# Lecture notes: a nanobody facing an SMI1/KNR4 family protein

The target is an SMI1/KNR4 family protein from Alcanivorax, possibly one domain of it.

Target sequence: MDDLIDLLRERHQGALVALELPDEDRLVEIEEQLLISLPGEYKEFLLTTGDIICGSLEPATVTDDYAHNFLPELAAQAWSQGMPRSLIPVCQAEEGVYAIGQDGQIVFWVPGEGVNEDEDWSSIWQWAREVWLES

Starting nanobody, numbered sequentially along the chain: EVQLVESGGGLVQAGGSLRLSCAASGRTHLIRRMGWFRQAPGKERTFVARISINKGNTYYADSVKGRFTISRDNAKNTVYLQMNSLKPEDTAIYYCAAALPGRPLTTYDYWGQGTQVTVSS

Predicted structure:
């Protein structure tokens, strides 16, 4: 985790649109919109990396209500397509959604197929190291 | 970028066995799933077997269940297809395939050149 944030910031692409870090009050507002609590590791991830642009994947943002990757909008879309309400999007991908469960595990969910049983990550930090940083 | 190279094909009598290998090189740490497909002359390429890299789950086409076994050696970045009780209808070019994270189970990003397996009666 510690060296991961350093690596993400080192690879941070100069912002075409500057992103800001949320504060804890903002996360409460987001939870109210979602009607589900964010797992603690997801809150930490958002609080420490939410302003980073790295690679081709764009994790959900909570600080720009009009962004294409705004978390409540991504969640509404995924849930309307049949993703279980216990899963919260972390990152939209071309063919599915990386999502976090209540236990902090990351899965990949595909509309029409469901959760991809061949892959998971034990934490959002493992996902960020193995997928986001490499994107 | 990932490169896949198959080996171990050849000519074998019906009832015999062959072991195919697929060596992965390049950014192999990104691979989450590998599989084997086969294509007989004039036919579409069809699924044979797949293995999840991190979890070790395996799946087989019905036509090969009980005869073929897919396995992986993580240290060598290689997957194997042990083919037993071979039949003439197993004659095909066998292709190895690999998928990056975040793909549907039917989608593969990288393919090998293939290796010929011929089963004579």
């Amino acid at each position: 985790m510690d060296d991961l944030i350093d690596l993400l910031r080192e690879r941070h692409q100069g912002a075409l649109v500057a992103l800001e870090l949320p504060d804890e009050d903002r996360l409460v507002e987001i939870e109210e919109q979602l009607l589900i609590s964010l797992p603690g590791e997801y809150k930490e991830f958002l609080l420490t990396t939410g302003d980073i642009i790295c690679g081709s994947l764009e994790p959900a943002t909570v600080t720009d209500d009009y962004a294409h990757n705004f978390l409540p909008e991504l969640a509404a879309q995924a849930w309307s397509q049949g993703m279980p309400r216990s899963l919260i999007p972390v990152c939209q991908a071309e063919e599915g959604v990386y999502a976090i469960g209540q236990d902090g595990q990351i899965v990949f969910w595909v509309p029409g197929e469901g959760v991809n049983e061949d892959e998971d990550w034990s934490s959002i930090w493992q996902w960020a190291r193995e997928v986001w940083l490499e994107s | 970028e990932v490169q896949l190279v198959e080996s171990g094909g050849g000519l074998v009598q019906a009832g015999g066995s062959l072991r195919l290998s697929c060596a992965a090189s390049g950014r192999t740490h990104l691979i989450r799933r590998m599989g084997w497909f086969r294509q007989a002359p004039g036919k579409e390429r069809t699924f044979v077997a797949r293995i999840s890299i991190n979890k070790g789950n395996t799946y087989y086409a019905d036509s090969v269940k009980g005869r073929f076994t897919i396995s992986r050696d993580n240290a060598k970045n290689t997957v194997y297809l042990q083919m037993n009780s071979l039949k003439p209808e197993d004659t095909a070019i066998y292709y190895c395939a690999a998928a990056l994270p975040g793909r549907p189970l039917t989608t593969y990003d990288y393919w090998g050149q293939g290796t010929q397996v011929t089963v004579s009666s």

Nothing described here was made or tested in a laboratory: the structures are computed, and every effect on binding is a prediction.

## Arginines in CDR1 and CDR2

The first variant carries the edit Arg32 to Tyr, in CDR1. In the starting design, which is the first reference, Arg32 lies against the target's Glu119 and forms a salt bridge with its Glu130. The variant is predicted to bind more tightly, so Tyr32 enters the reference. The new side chain touches Glu119 and Trp121 and hydrogen-bonds to Trp121 and Glu130. A likely reason is that tyrosine offers an aromatic face to the tryptophan while its polar group still serves the glutamate.

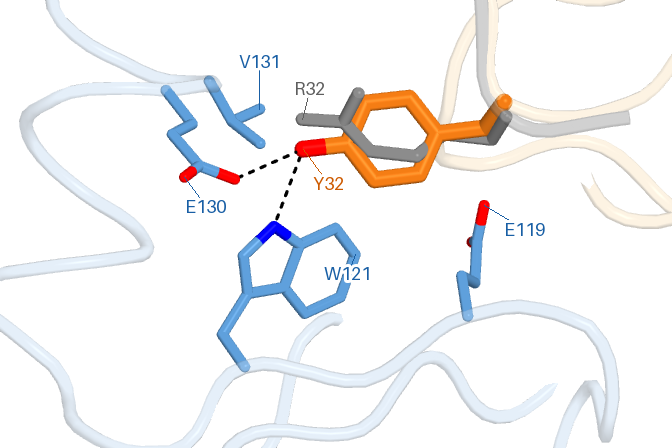
Close-up of Arg32 to Tyr, with the old side chain in gray, the new one in orange and target residues Glu119, Trp121, Glu130 and Val131 in blue. These views use one predicted model apiece and draw its polar contacts as dashes; the description keeps to bonds found in a majority of the models.

The next variant makes the edit Arg50 to Tyr, in CDR2. Arg50 forms salt bridges with the target's Glu117 and Asp118. This edit is predicted to impair binding by a wide margin, and the reference keeps Arg50. Tyr50 still touches and hydrogen-bonds to Asp118, and the binder's Asn57 gains a hydrogen bond to the same residue. However, Lys55 loses its hydrogen bond to the backbone of Glu117 and its contact with Glu119, and Leu105 loses contact with Glu113. The probable cause is the missing positive charge: a neutral hydrogen bond seems a poor substitute between two acidic residues.

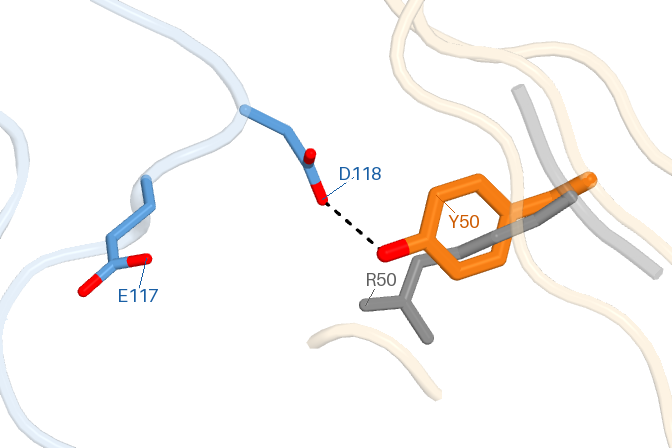
Close-up of Arg50 to Tyr beside target residues Glu117 and Asp118.

## The CDR3 loop at positions 102 and 104

Here the edit is Gly102 to Phe, in CDR3. Glycine has no side chain, and it meets the target through backbone hydrogen bonds to Tyr98 and Glu119. The variant is predicted to bind far more weakly, and Gly102 stays. The model cannot place Phe102 reliably, so its contacts are unknown. Bulk is the natural suspect, since a large ring now has to fit where there was only backbone.

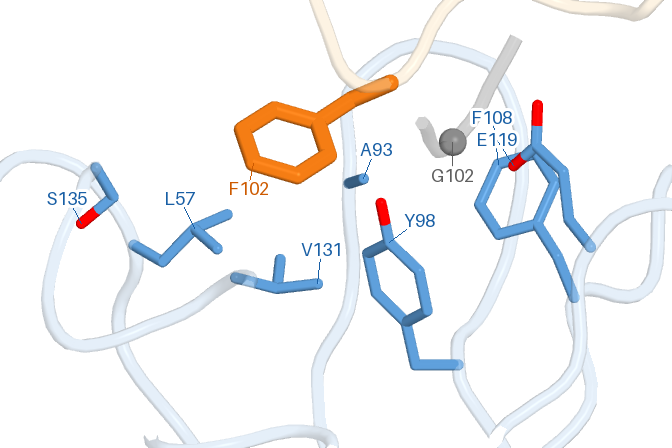
Close-up of Gly102 to Phe, with target residues including Tyr98, Phe108, Glu119 and Val131.

Another variant pairs Gly102 to Phe with a second edit, Pro104 to Phe. In the reference, Pro104 rests against the target's Glu95 and Val110, while Gly102 makes the backbone hydrogen bonds just described. The pair is predicted to be strongly deleterious, and neither edit is kept. Neither phenylalanine has a dependable modelled position. Since Gly102 to Phe does similar harm alone, it may account for much of the loss; what the edit at 104 contributes cannot be told.

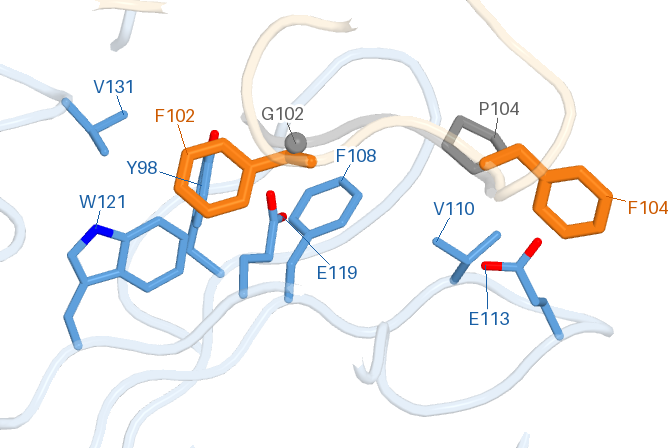
Close-up of Gly102 to Phe and Pro104 to Phe, laid onto the earlier design's pose, near target residues Tyr98, Val110, Glu119 and Trp121.

## CDR1 at positions 32 and 27

Position 32 returns with the edit Tyr32 to Val. The reference tyrosine touches Glu119 and Trp121 and hydrogen-bonds to Trp121 and Glu130. With valine, the nanobody is a much poorer predicted binder, so Tyr32 remains. Val32 touches only Glu119. Arg33 of the binder gains a salt bridge with Asp118, but Lys55 loses contact with Glu119. Valine has neither an aromatic ring nor a polar group, which plausibly explains the drop.

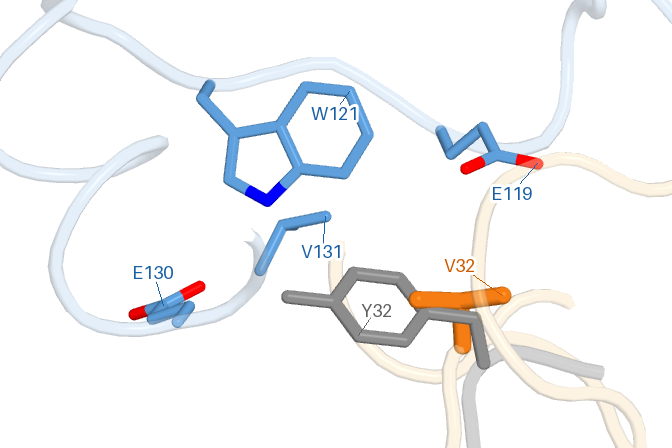
Close-up of Tyr32 to Val, with target residues Glu119, Trp121, Glu130 and Val131.

At the edge of CDR1, the edit is Arg27 to Asp. Arg27 forms a salt bridge with the target's Glu134. The variant is predicted to bind much worse, and Arg27 is retained. Asp27 makes no lasting contact with the target. The inference is simple: the edit swaps an attractive charge for one that repels glutamate.

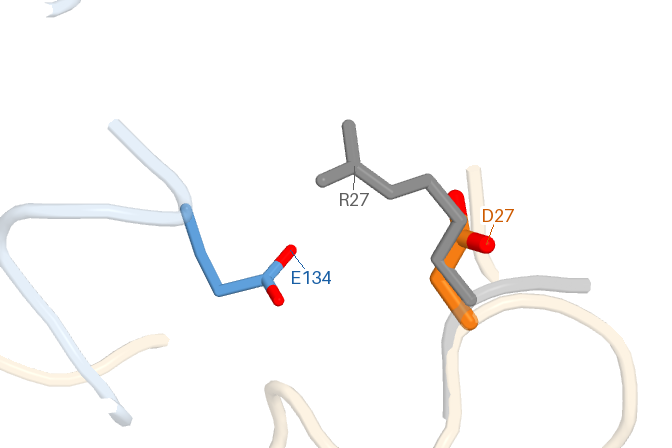
Close-up of Arg27 to Asp beside target residue Glu134.

## CDR2 and CDR3 edited together

This variant joins Lys55 to Leu, in CDR2, with Pro101 to Leu, in CDR3. Lys55 forms a salt bridge with Asp120, hydrogen-bonds to the backbone of Glu117 and touches Asp118, Glu119 and Asp120. Pro101 sits against Trp121 and Val131. Together the edits are predicted to be highly deleterious, and both are dropped. The modelled positions of the two leucines are too uncertain to interpret. Losing lysine's charge among so many acids is a reasonable explanation, but the shares of the two edits cannot be separated.

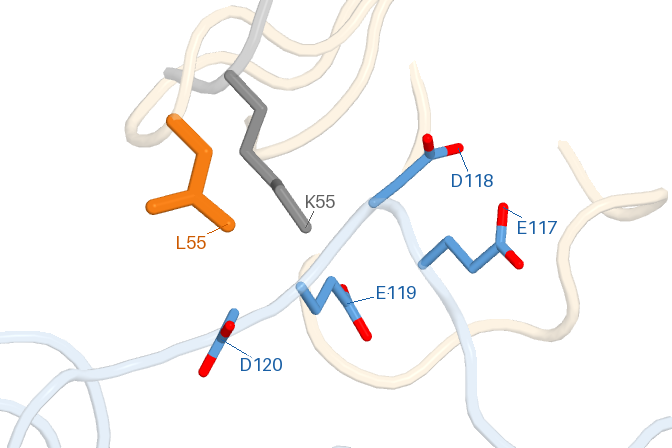
Close-up of Lys55 to Leu, with target residues Glu117, Asp118, Glu119 and Asp120.

A further double variant combines Arg50 to Asn with Gly102 to Met. Arg50 supplies the salt bridges to Glu117 and Asp118, and Gly102 the backbone hydrogen bonds to Tyr98 and Glu119. Predicted binding is far weaker, and the reference does not change. Neither new side chain is placed with confidence. Asparagine removes a charge and methionine adds bulk; either could do harm, and this variant does not say which does more.

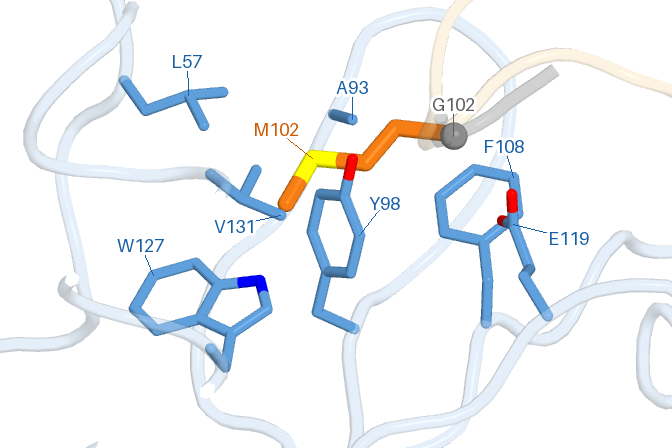
Close-up of Gly102 to Met, laid onto the earlier design's pose, with target residues including Tyr98, Phe108, Glu119 and Trp127.

## CDR1 at positions 30 and 32

The edit is Leu30 to Phe. Leu30 lies against the target's Glu134. The variant is predicted to bind worse, a clear loss though not among the largest, and Leu30 stays. Phe30 touches the same glutamate, so the contacts do not explain the result.

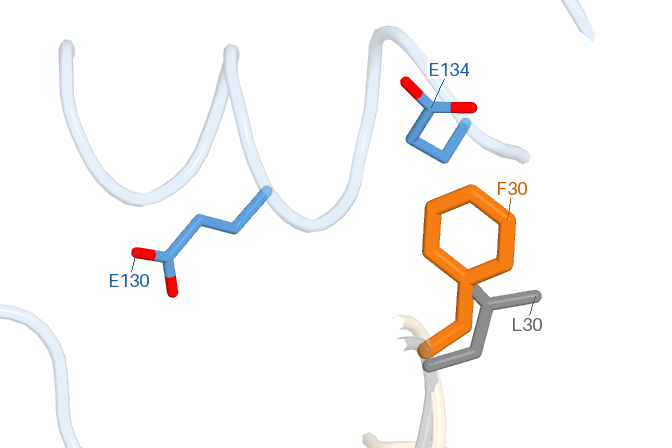
Close-up of Leu30 to Phe, with target residues Glu130 and Glu134.

At position 32 again, the edit is Tyr32 to Lys, replacing the ring that touches Glu119 and Trp121 and hydrogen-bonds to Trp121 and Glu130. It is predicted to impair binding severely, and Tyr32 is kept. Lys32 still reaches Glu119 and Trp121, and it forms a salt bridge with Glu130. Charge pairing alone therefore seems insufficient here; the absent aromatic ring is the likeliest reason.

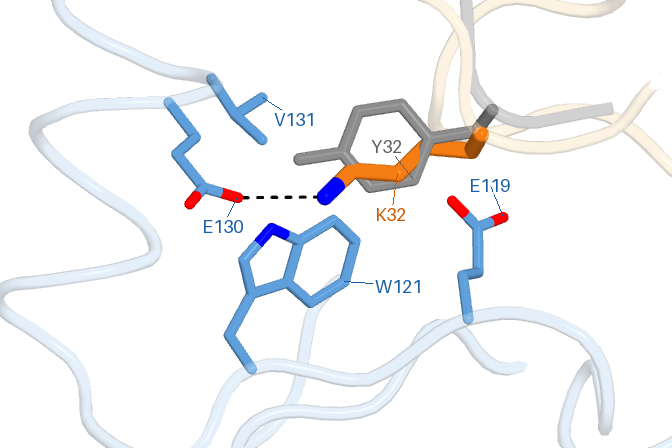
Close-up of Tyr32 to Lys, with target residues Glu119, Trp121, Glu130 and Val131.

## CDR3 at positions 101 and 103, with CDR1

This variant contains Pro101 to Asp and Arg103 to Tyr. Pro101 rests against Trp121 and Val131, whereas Arg103 contributes a backbone hydrogen bond to Asn116. The combination is a far poorer predicted binder, and neither edit survives. The model is unsure where both new residues lie. Aspartate brings charge to a spot where proline met largely nonpolar side chains, which may matter, but the effect cannot be assigned to one edit.

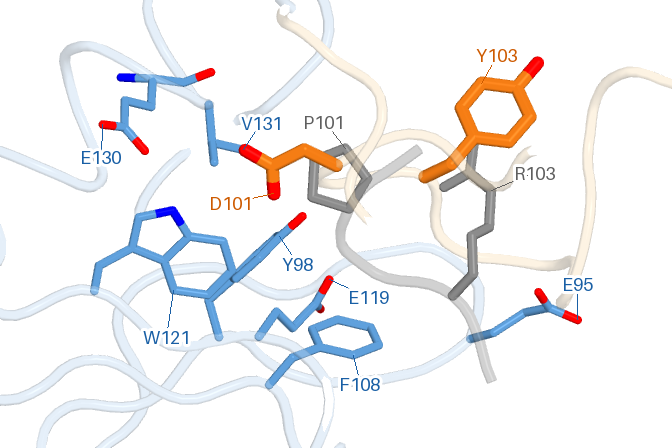
Close-up of Arg103 to Tyr and Pro101 to Asp, laid onto the earlier design's pose, with target residues including Glu95, Tyr98, Trp121 and Val131.

The following variant combines His29 to Ala, in CDR1, with Pro101 to Arg. His29 hydrogen-bonds to Glu134; Pro101 touches Trp121 and Val131. The pair is predicted to bind much more weakly, and the reference stands. Ala29 has no steady contact. Arg101 touches Val131 and hydrogen-bonds to its backbone, but contact with Trp121 is gone. Elsewhere, Arg27 loses its salt bridge with Glu134, Leu30 its contact there, and Tyr32 its hydrogen bond to Glu130. The broad loss of CDR1 contacts fits the outcome, though its source could be either edit.

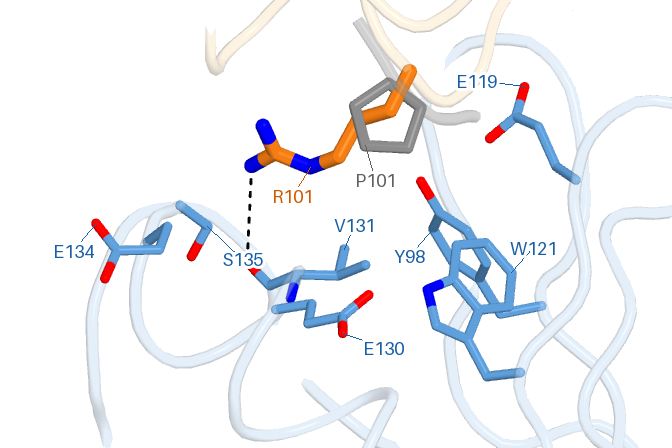
Close-up of Pro101 to Arg, with target residues including Glu119, Trp121, Val131 and Glu134.

## CDR1 position 32 and CDR2 position 52

Now the edit is Tyr32 to His, at the position that touches Glu119 and Trp121 and hydrogen-bonds to Trp121 and Glu130. The variant is predicted to bind far worse, so tyrosine remains. His32 keeps both contacts but neither hydrogen bond, and Lys55 no longer touches Glu119. An aromatic ring by itself thus appears not to be enough.

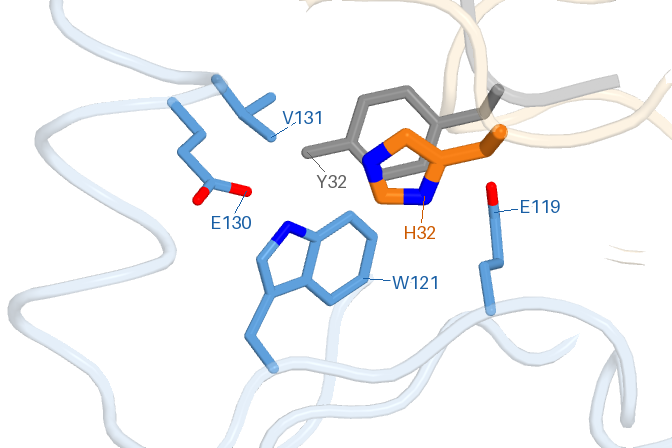
Close-up of Tyr32 to His, with target residues Glu119, Trp121, Glu130 and Val131.

In CDR2, the edit is Ser52 to Thr. Ser52 is a small residue lying against Asp118. Despite its modest size, the change is predicted to be markedly deleterious, and Ser52 is kept. Thr52 has no reliable modelled position. Threonine is serine with one extra methyl group, so limited room is a possible reason.

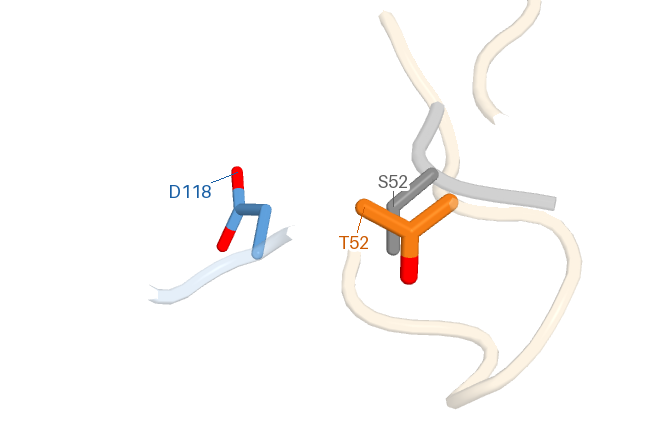
Close-up of Ser52 to Thr beside target residue Asp118.

## CDR3 position 105, then positions 52 and 104

The edit is Leu105 to Tyr, in CDR3. Leu105 makes a backbone hydrogen bond to Glu113 and touches Glu113, Asn116 and Asp118. The variant is predicted to improve binding, and Tyr105 joins the reference. It keeps the backbone hydrogen bond and the contacts with Glu113 and Asn116, loses the one with Asp118, and adds a side-chain hydrogen bond to the backbone of Glu117. That added polar link, which leucine cannot make, probably helps.

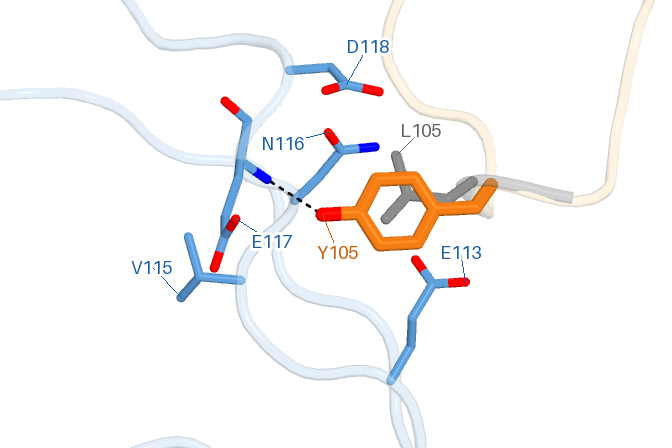
Close-up of Leu105 to Tyr, with target residues Glu113, Val115, Asn116, Glu117 and Asp118.

Next come two edits at once, Ser52 to Ala and Pro104 to Ala. Ser52 touches Asp118, and Pro104 touches Glu95 and Val110. The double variant is predicted to bind better, and both alanines are carried forward. Ala52 still touches Asp118. Ala104 gains a backbone hydrogen bond to Glu95, and Thr107 of the binder now touches and hydrogen-bonds to that same glutamate. Alanine is smaller and less rigid than proline, which may let the loop settle differently; the separate value of each edit is unknown.

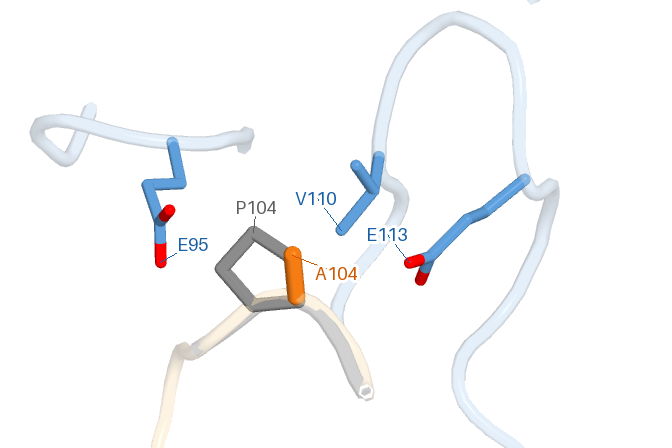
Close-up of Pro104 to Ala, with target residues Glu95, Val110 and Glu113.

## The whole interface

This last reference is the best design overall. It differs from the start by Arg32 to Tyr, Ser52 to Ala, Pro104 to Ala and Leu105 to Tyr, and it is predicted to bind far more tightly than the starting nanobody.

Final nanobody: EVQLVESGGGLVQAGGSLRLSCAASGRTHLIYRMGWFRQAPGKERTFVARIAINKGNTYYADSVKGRFTISRDNAKNTVYLQMNSLKPEDTAIYYCAAALPGRAYTTYDYWGQGTQVTVSS

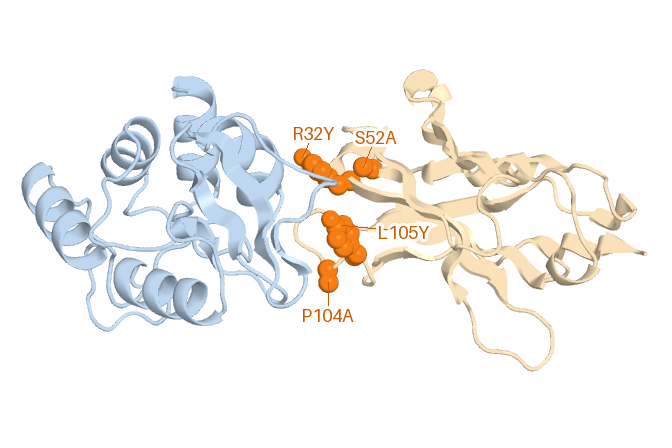
The whole final complex, with the target in pale blue, the binder in pale orange and the side chains that differ from the start as orange spheres.

## What this target wants from a binder

The target presents many acidic residues, and the predictions favor positive charge opposite them. Arg27 faces Glu134, and Arg50 faces Asp118; replacing either one alone is predicted to be costly. Lys55, amid Glu117, Asp118, Glu119 and Asp120, probably belongs with them, but it was edited only alongside Pro101.

Position 32 favors a side chain that is both aromatic and able to hydrogen-bond near Trp121 and Glu130. Tyrosine is predicted to do better there than arginine, and much better than valine, lysine or histidine. Position 105 also favors tyrosine over leucine.

Elsewhere, small is safer. Position 102 favors glycine, and phenylalanine should be avoided there. Position 52 favors serine over threonine; alanine is acceptable there in combination with alanine at 104, a pair whose benefit remains shared. Leucine is preferred to phenylalanine at position 30, for reasons the contacts leave open. Proline at 101 is best left alone for now: every variant that replaced it fared much worse, but always with a second edit present.